Shaping an Antibody Interface with ThiS

A loop isoleucine, its oily side chain directly following a glutamate, marked the site at which an antibody Fv was modelled against the thiamine biosynthesis protein ThiS from Acetobacteraceae. All structures and effects on binding described here came from computation, not from experiment.

The target sequence was: MTDTSLAGTRTAPTLRITVNGEALSLAAGVSVAGLLDHLGLPRRKIAVERNLEIVPRSLYDETLLSDGDQIEIVHFIGGG

The starting Fv, numbered sequentially along each chain, was: VH: QLQLQESGPGLVKPSETLTLTCTVSGGSINNEYDYWVWIRQPPGKGLEWIGHIFFTEMAFYNPSLKSRVTVSVDTSKNQFSLKLNSVAATDTALYYCARPGKLGGAYAFHIWGQGTLVTVSS VL: QSALTQPASVSGSPGQSITISCTGTSSNVRILNHLSWYQQHPGKAPELMIYKASNRASGVSDRFSGSKSGNTASLTISGLQAEDEADYYCSSLLSMKKLVFGGGTKLTVL

Structure prediction before any mutation:
């Protein structure tokens, strides 16, 4: 279905996700790390929850996003 | 096999600070799961989440305790700690440290310490 | 605690099936999708029985099963045995900032 773009309407598959309740469209194949890069967010002092599961920081590069994913991102501001 | 063990005083006076340490053995505290939890159980009562820390740096706490509690990590000693200020008799409890296992992204605690009893008494 | 409600006690006879409920609020999907069940015998640390509502933890007997419907999760123990007498807790991650336990259910085997 999505392996070939429809006549002039799309050139590549996209994902539609939510990030902190806001809709976002991305190219297919983007990882959690790619999402952070897209949003201009660091990988430290941040936590990511995907579909109600906390994503281990060590898995940010290998955790691929899927269409309909619900992402919550928390940036920790408190001191240690 | 990764194991957790709580240590600290068994008796603390009211208004003082309780400090407990959880020692991690058989693995690194700075590992792929990167978060660690404190839970307590008053005598004859249920389990109560105290707080947890992600990635050795991002701590979150039970709102009922937030003003008095700190969770921290000492990676050089392979330990994480609980500090609870201004203790009262209601802080008497069995204290556990715990962490999630690797369950395909699920967050469930199947590694627990044996627990340490702390009594708050004059 | 207020987010997850369990009955205080449940009882059954050997060989029977019993069910322990854990009821969340209708407004929070998180409560049920990643709900865990723990068994705690007197003097022991809790042990994980069920995770993600219905998956048995390693080494847990197939007599234990988890399910969910509506805003209620259930732990079912079939072929009830004396060693099943324990306290049972449900737990869920409400958000990355908050973990909650149910109030616990004491199971008595008559």
């Amino acid at each position: 279905m999505t392996d070939t773009s429809l006549a002039g309407t799309r050139t590549a598959p996209t994902l539609r996700i939510t990030v902190n309740g806001e809709a976002l469209s991305l190219a297919a194949g983007v990882s959690v790390a790619g999402l952070l890069d897209h949003l201009g967010l660091p990988r430290r002092k941040i936590a990511v929850e995907r579909n109600l599961e906390i994503v281990p920081r060590s898995l940010y590069d290998e955790t691929l996003l899927s269409d309909g994913d619900q992402i919550e991102i928390v940036h920790f501001i408190g001191g240690g | 096999q990764l194991q957790l063990q709580e240590s600290g005083p068994g008796l603390v006076k009211p208004s003082e600070t309780l400090t407990l340490t959880c020692t991690v053995s058989g693995g690194s505290i700075n590992n792929e799961y990167d978060y660690w939890v404190w839970i307590r159980q008053p005598p004859g009562k249920g389990l109560e989440w105290i707080g947890h820390i992600f990635f050795t740096e991002m701590a979150f706490y039970n709102p009922s305790l937030k003003s008095r509690v700190t969770v921290s990590v000492d990676t050089s000693k392979n330990q994480f700690s609980l500090k609870l200020n201004s203790v009262a008799a209601t802080d008497t409890a069995l204290y556990y440290c715990a962490r999630p296992g690797k369950l395909g992204g699920a967050y469930a605690f199947h590694i627990w310490g044996q627990g340490t009893l702390v009594t708050v008494s004059s | 605690q207020s987010a997850l409600t369990q009955p205080a006690s449940v009882s059954g006879s050997p060989g029977q099936s019993i069910t322990i409920s854990c009821t969340g609020t209708s407004s929070n999907v998180r409560i049920l999708n990643h709900l865990s069940w723990y068994q705690q015998h007197p003097g022991k640390a809790p042990e994980l029985m069920i995770y993600k509502a219905s998956n048995r933890a390693s080494g847990v007997s197939d007599r234990f099963s988890g399910s969910k419907s509506g805003n209620t999760a259930s732990l079912t123990i079939s072929g009830l045995q004396a060693e099943d007498e324990a306290d049972y807790y449900c737990s869920s991650l409400l958000s990355m900032k908050k973990l909650v336990f149910g109030g616990g259910t004491k199971l008595t085997v008559l």

In the starting model, that isoleucine, target I54, touched heavy-chain F54 and Y107 and light-chain M96. Nearby, target A47 and V74 offered a nonpolar strand surface, while target E53 and R57 supplied charges from loops. Each mutant was compared with the reference, the best design up to that point.

The heavy-chain substitution F54→I, in CDR-H2, raised predicted affinity. Both side chains rested against target I54, but with the smaller one in place, heavy-chain F55 also reached that residue and heavy-chain E32 met target R57. These gains may have outweighed the losses, which included the contact of heavy-chain Y107 with target I54 and a salt bridge from light-chain K52 to target E53. The mutant became the reference.

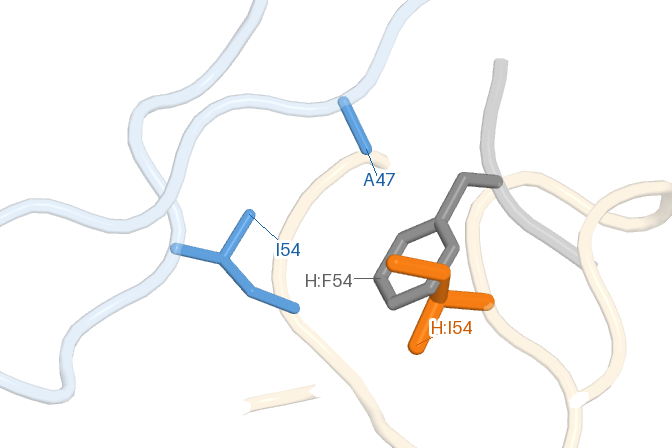
Heavy-chain F54→I is shown with target A47 and I54, the old side chain in gray, the new one in orange and the target residues in blue. Each close-up shows one of several predicted models, with close polar atoms joined by dashes; a bond that most other predictions lack is treated as absent in the text.

With heavy-chain P100→F, in CDR-H3, computed binding went up sharply. Neither residue made a lasting contact with ThiS, so the effect was probably indirect. Heavy-chain Y107 now lay against target E53 and hydrogen-bonded to the backbone of target I54, and light-chain R30 reached target N51. Exchanging a rigid proline for a bulky ring may have repositioned the loop. This substitution was also kept.

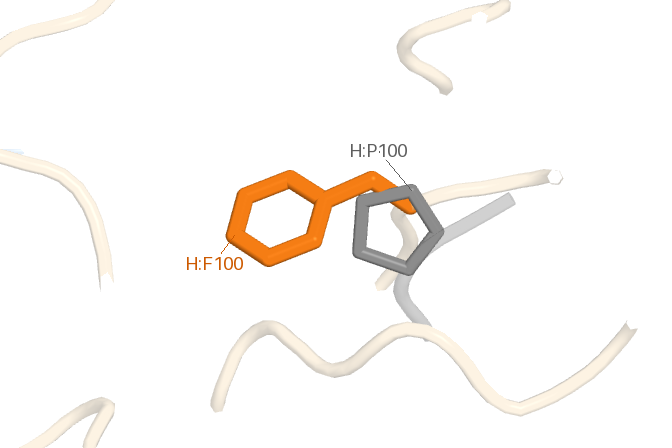
Heavy-chain P100→F is shown with no target residue close enough to draw.

Predicted affinity fell with heavy-chain E32→N, in CDR-H1. The glutamate had lain along target P56 and R57 and formed hydrogen bonds to both the backbone and side chain of target S58. Asparagine, shorter and neutral, only grazed target I54, and heavy-chain E57 lost its salt bridge to target R57. This basic stretch of loop apparently suited a longer, acidic partner, and glutamate stayed.

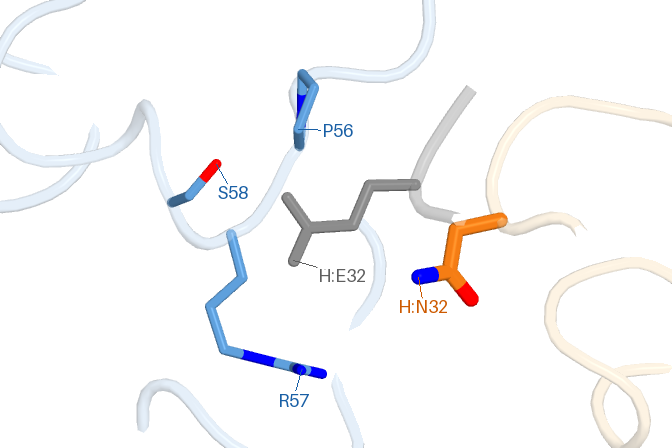
Heavy-chain E32→N is shown with target P56, R57 and S58.

Heavy-chain F60→V, in CDR-H2, was expected to reduce affinity greatly. The phenyl ring had covered target V74, whereas valine found no stable contact. Both residues are hydrophobic, so the likely deficit was reach: a nonpolar side chain helps little if it stops short of the surface it could bury. The reference kept phenylalanine.

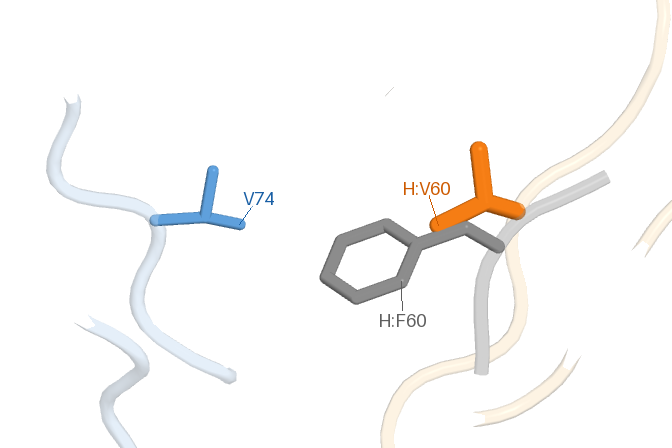
Heavy-chain F60→V appears beside target V74.

In the heavy-chain Y107→S mutant, computed binding went down steeply. Serine at this CDR-H3 position preserved neither the packing against target E53 nor the hydrogen bond to the backbone of target I54, and heavy-chain E32 lost its bonds to target S58. Serine also carries a hydroxyl, but presumably could not deliver it to the target without the ring. Tyrosine was retained.

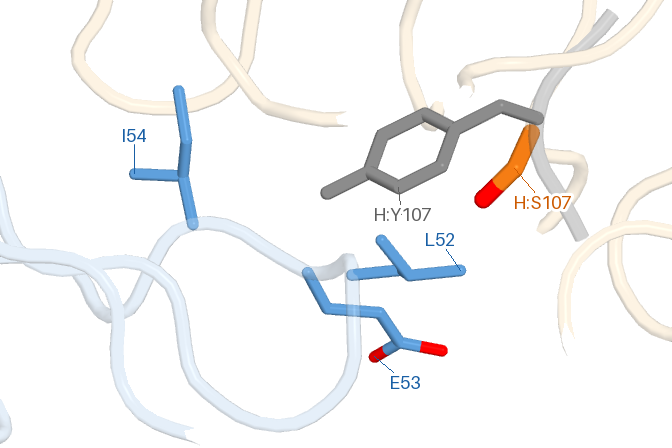
Heavy-chain Y107→S is shown with target L52, E53 and I54.

Light-chain R30→Q, in CDR-L1, left predicted affinity essentially unchanged. Arginine had touched target N51, L52 and Q70 and hydrogen-bonded to the last of these. Glutamine kept only the contacts with target N51 and L52, suggesting that the positive charge and the hydrogen bond added little. With no clear gain, the reference stood.

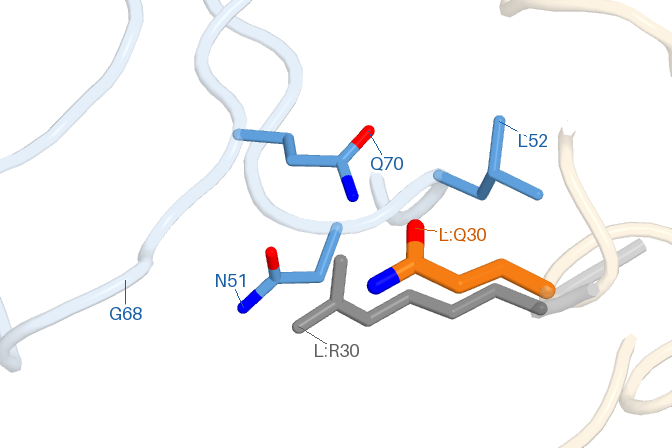
Light-chain R30→Q is shown with target N51, L52, G68 and Q70.

Computed binding went down with light-chain H34→Y, in the same loop. Histidine had contacted target L52 and E53, while tyrosine held only the leucine. Heavy-chain K102 also lost its packing against target E53, and heavy-chain Y107 its bond to the target backbone. The larger ring may have crowded a region where the two chains met the target together, and it was not adopted.

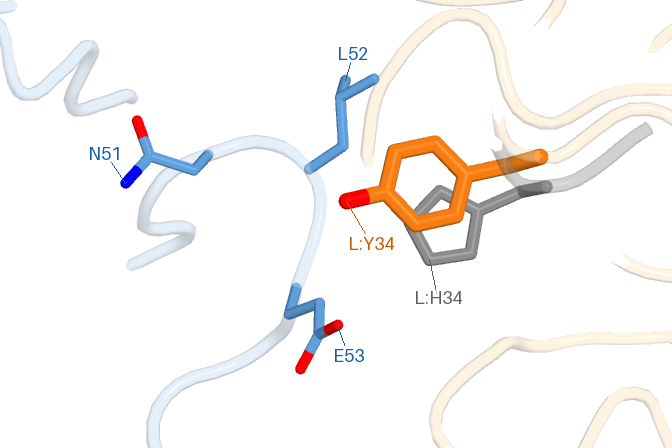
Light-chain H34→Y appears beside target N51, L52 and E53.

Light-chain R30→T lowered predicted affinity. Threonine merely brushed target L52 and gave up target N51 and Q70, while light-chain H34 and heavy-chain K102 both stopped packing against target E53. Since neutral glutamine had been tolerated, the short, branched shape was a likelier cause than the missing charge. Arginine remained.

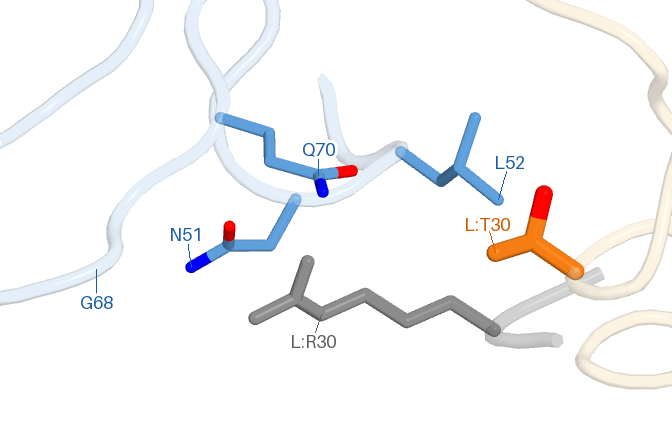
Light-chain R30→T is shown with target N51, L52, G68 and Q70.

For light-chain M96→I, in CDR-L3, predicted affinity fell a long way. Methionine had stretched across target A47, V48, E49 and V74. Isoleucine kept the hydrogen bond from its own backbone to target E49, but packed only against that residue and target I54. Branching close to the backbone probably kept it from following the strand surface as flexible methionine had, and the mutant was set aside.

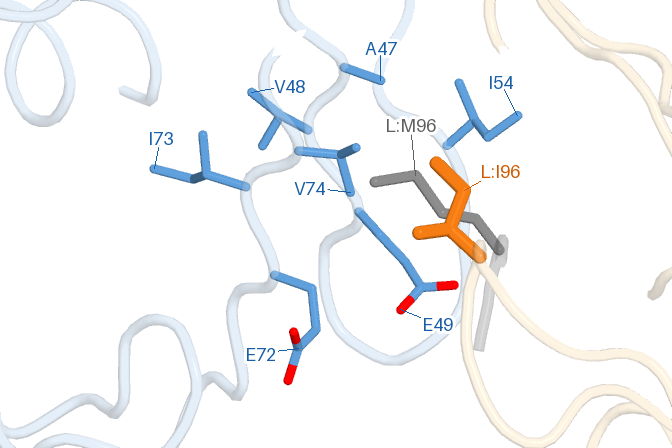
Light-chain M96→I is shown with target residues including A47, V48, E49, I54 and V74.

Heavy-chain F55→E, in CDR-H2, was expected to reduce affinity. The ring had nestled among target A47, I54 and R57. Glutamate traded this packing for a salt bridge to target R57, and heavy-chain E32 and M58 lost contacts as well. An ion pair evidently did not repay the loss of buried nonpolar surface, so the reference was unchanged.

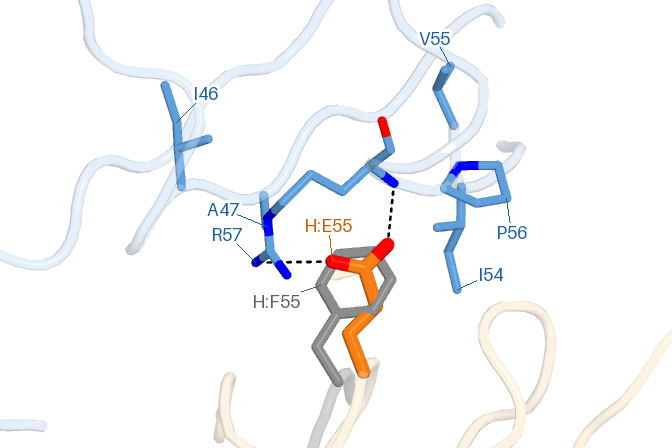
Heavy-chain F55→E is shown with target residues including A47, I54 and R57.

With light-chain R30→G, computed binding went down. Glycine made only glancing contact with target L52, and the same two neighbors lost their packing against target E53 as in the threonine mutant. Together, the variants suggested that this position needed a side chain long enough to reach target N51 and L52. Glycine was not carried forward.

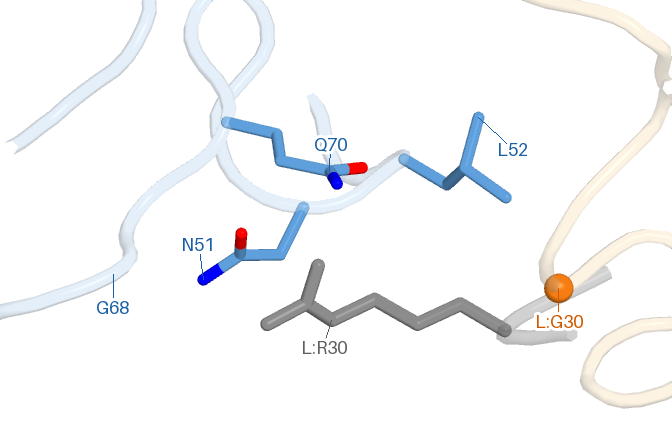
Light-chain R30→G appears beside target N51, L52, G68 and Q70.

Heavy-chain F55→G caused a large fall in predicted affinity. Without a side chain, the position lost its hold on target A47, I54 and R57. The penalty exceeded that for glutamate, perhaps because glycine offered no compensating salt bridge and also loosened the loop. Phenylalanine stayed in place.

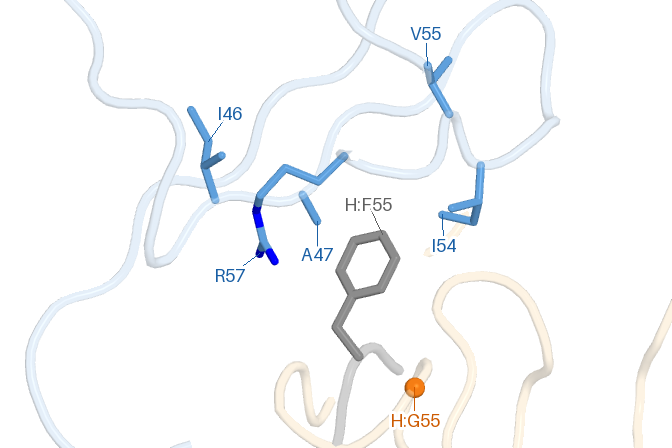
Heavy-chain F55→G is shown with target I46, A47, I54, V55 and R57.

Computed binding held about level with heavy-chain A59→T, in CDR-H2. Neither alanine nor threonine engaged the target consistently, and the other contacts were unaltered. The added hydroxyl and methyl groups seemed to find no partner, and the substitution was dropped.

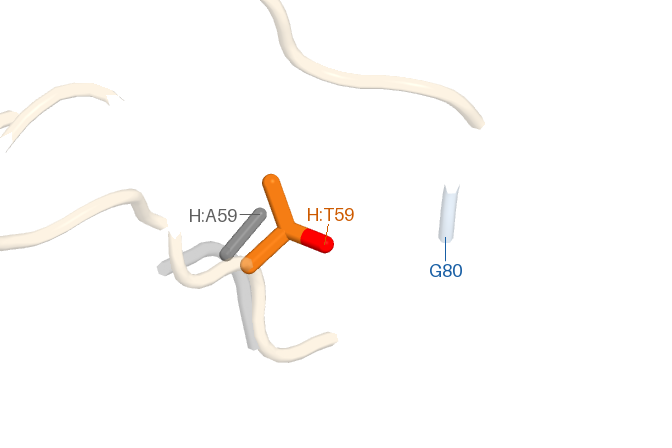
Heavy-chain A59→T is shown with target G80.

Predicted affinity rose with heavy-chain A59→P. Where alanine had made no lasting contact, proline lay against target F76. In addition, heavy-chain M58 reached target K45, and heavy-chain E32 gained a hydrogen bond to the backbone of target R57. Proline rings often pack well on aromatic faces, and the restricted backbone may also have steadied CDR-H2. This mutant became the reference.

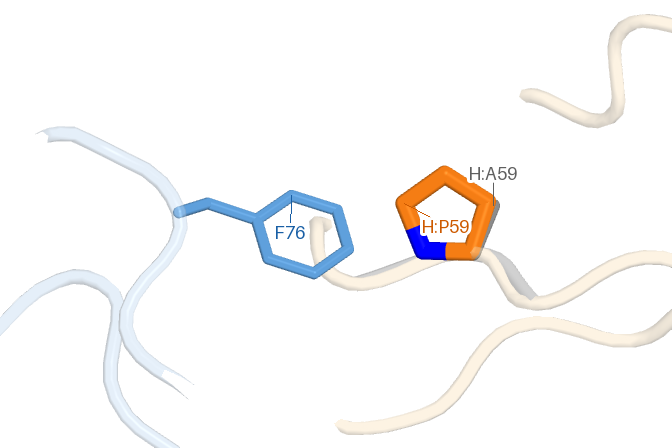
Heavy-chain A59→P appears beside target F76.

Light-chain M96→H was expected to reduce affinity severely. In the new reference, methionine spanned target A47, V48, E49, E72, I73 and V74. Histidine kept the backbone hydrogen bond but touched only target E49, I54 and V74, and heavy-chain Y107 lost its bond to the target backbone. Like isoleucine, the rigid, polar ring seemed unable to spread over the strands, so methionine was retained.

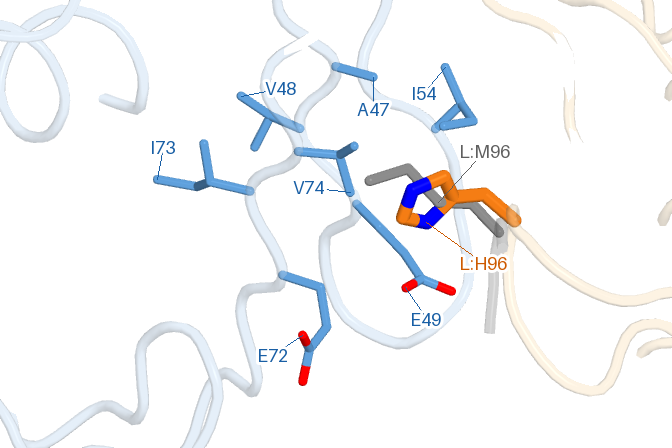
Light-chain M96→H is shown with target A47, V48, E49, I54, E72, I73 and V74.

Light-chain L94→I, in CDR-L3, made no appreciable difference to computed binding. Either isomer only skimmed target L52, so the position of the branch probably mattered little. Leucine was kept.

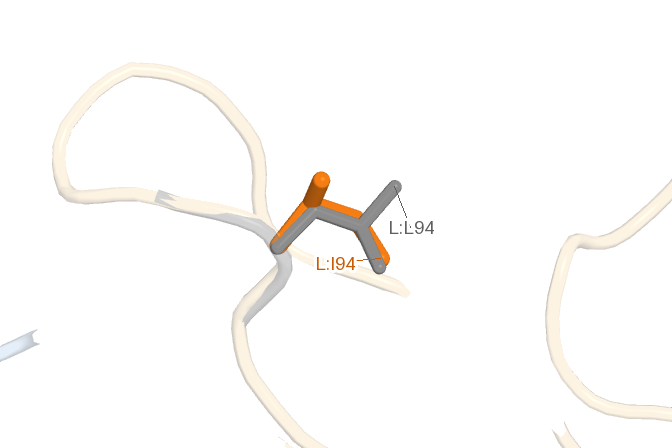
Light-chain L94→I is shown with no target residue near enough to draw.

The best design overall carried heavy-chain F54→I/A59→P/P100→F and an unchanged light chain. Its predicted affinity was far above that of the starting Fv, and its interface was modelled with confidence.

Its sequence was: VH: QLQLQESGPGLVKPSETLTLTCTVSGGSINNEYDYWVWIRQPPGKGLEWIGHIIFTEMPFYNPSLKSRVTVSVDTSKNQFSLKLNSVAATDTALYYCARFGKLGGAYAFHIWGQGTLVTVSS VL: QSALTQPASVSGSPGQSITISCTGTSSNVRILNHLSWYQQHPGKAPELMIYKASNRASGVSDRFSGSKSGNTASLTISGLQAEDEADYYCSSLLSMKKLVFGGGTKLTVL

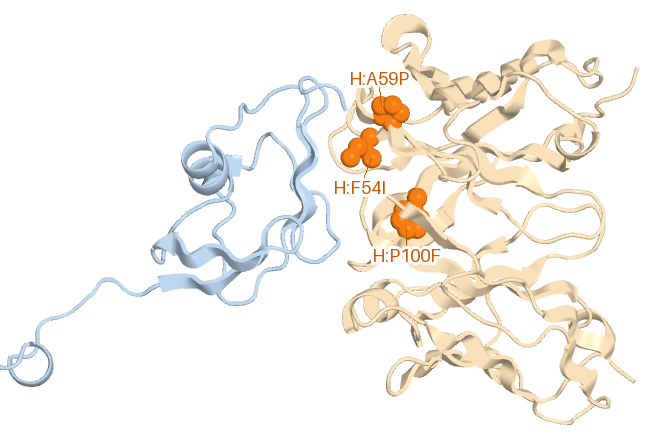
The whole final complex is shown with the target in pale blue, the binder in pale orange and the side chains that differ from the start as orange spheres.

The predictions favored a binder that covered the nonpolar surface around target A47, I54, V74 and F76. This meant a long, flexible methionine at light-chain 96, aromatic rings at heavy-chain 55 and 60, isoleucine at heavy-chain 54 and proline at heavy-chain 59. Phenylalanine at heavy-chain 100 appeared to support the interface indirectly. Along the target loops, the models preferred glutamate at heavy-chain 32 and tyrosine at heavy-chain 107 for hydrogen bonds to the backbone, histidine at light-chain 34, and a long polar residue, arginine or glutamine, at light-chain 30. They argued against shortening the side chains that reached the loops or strands, trading the ring at heavy-chain 55 for a charge, enlarging light-chain 34 to tyrosine, or placing a branched or rigid side chain at light-chain 96.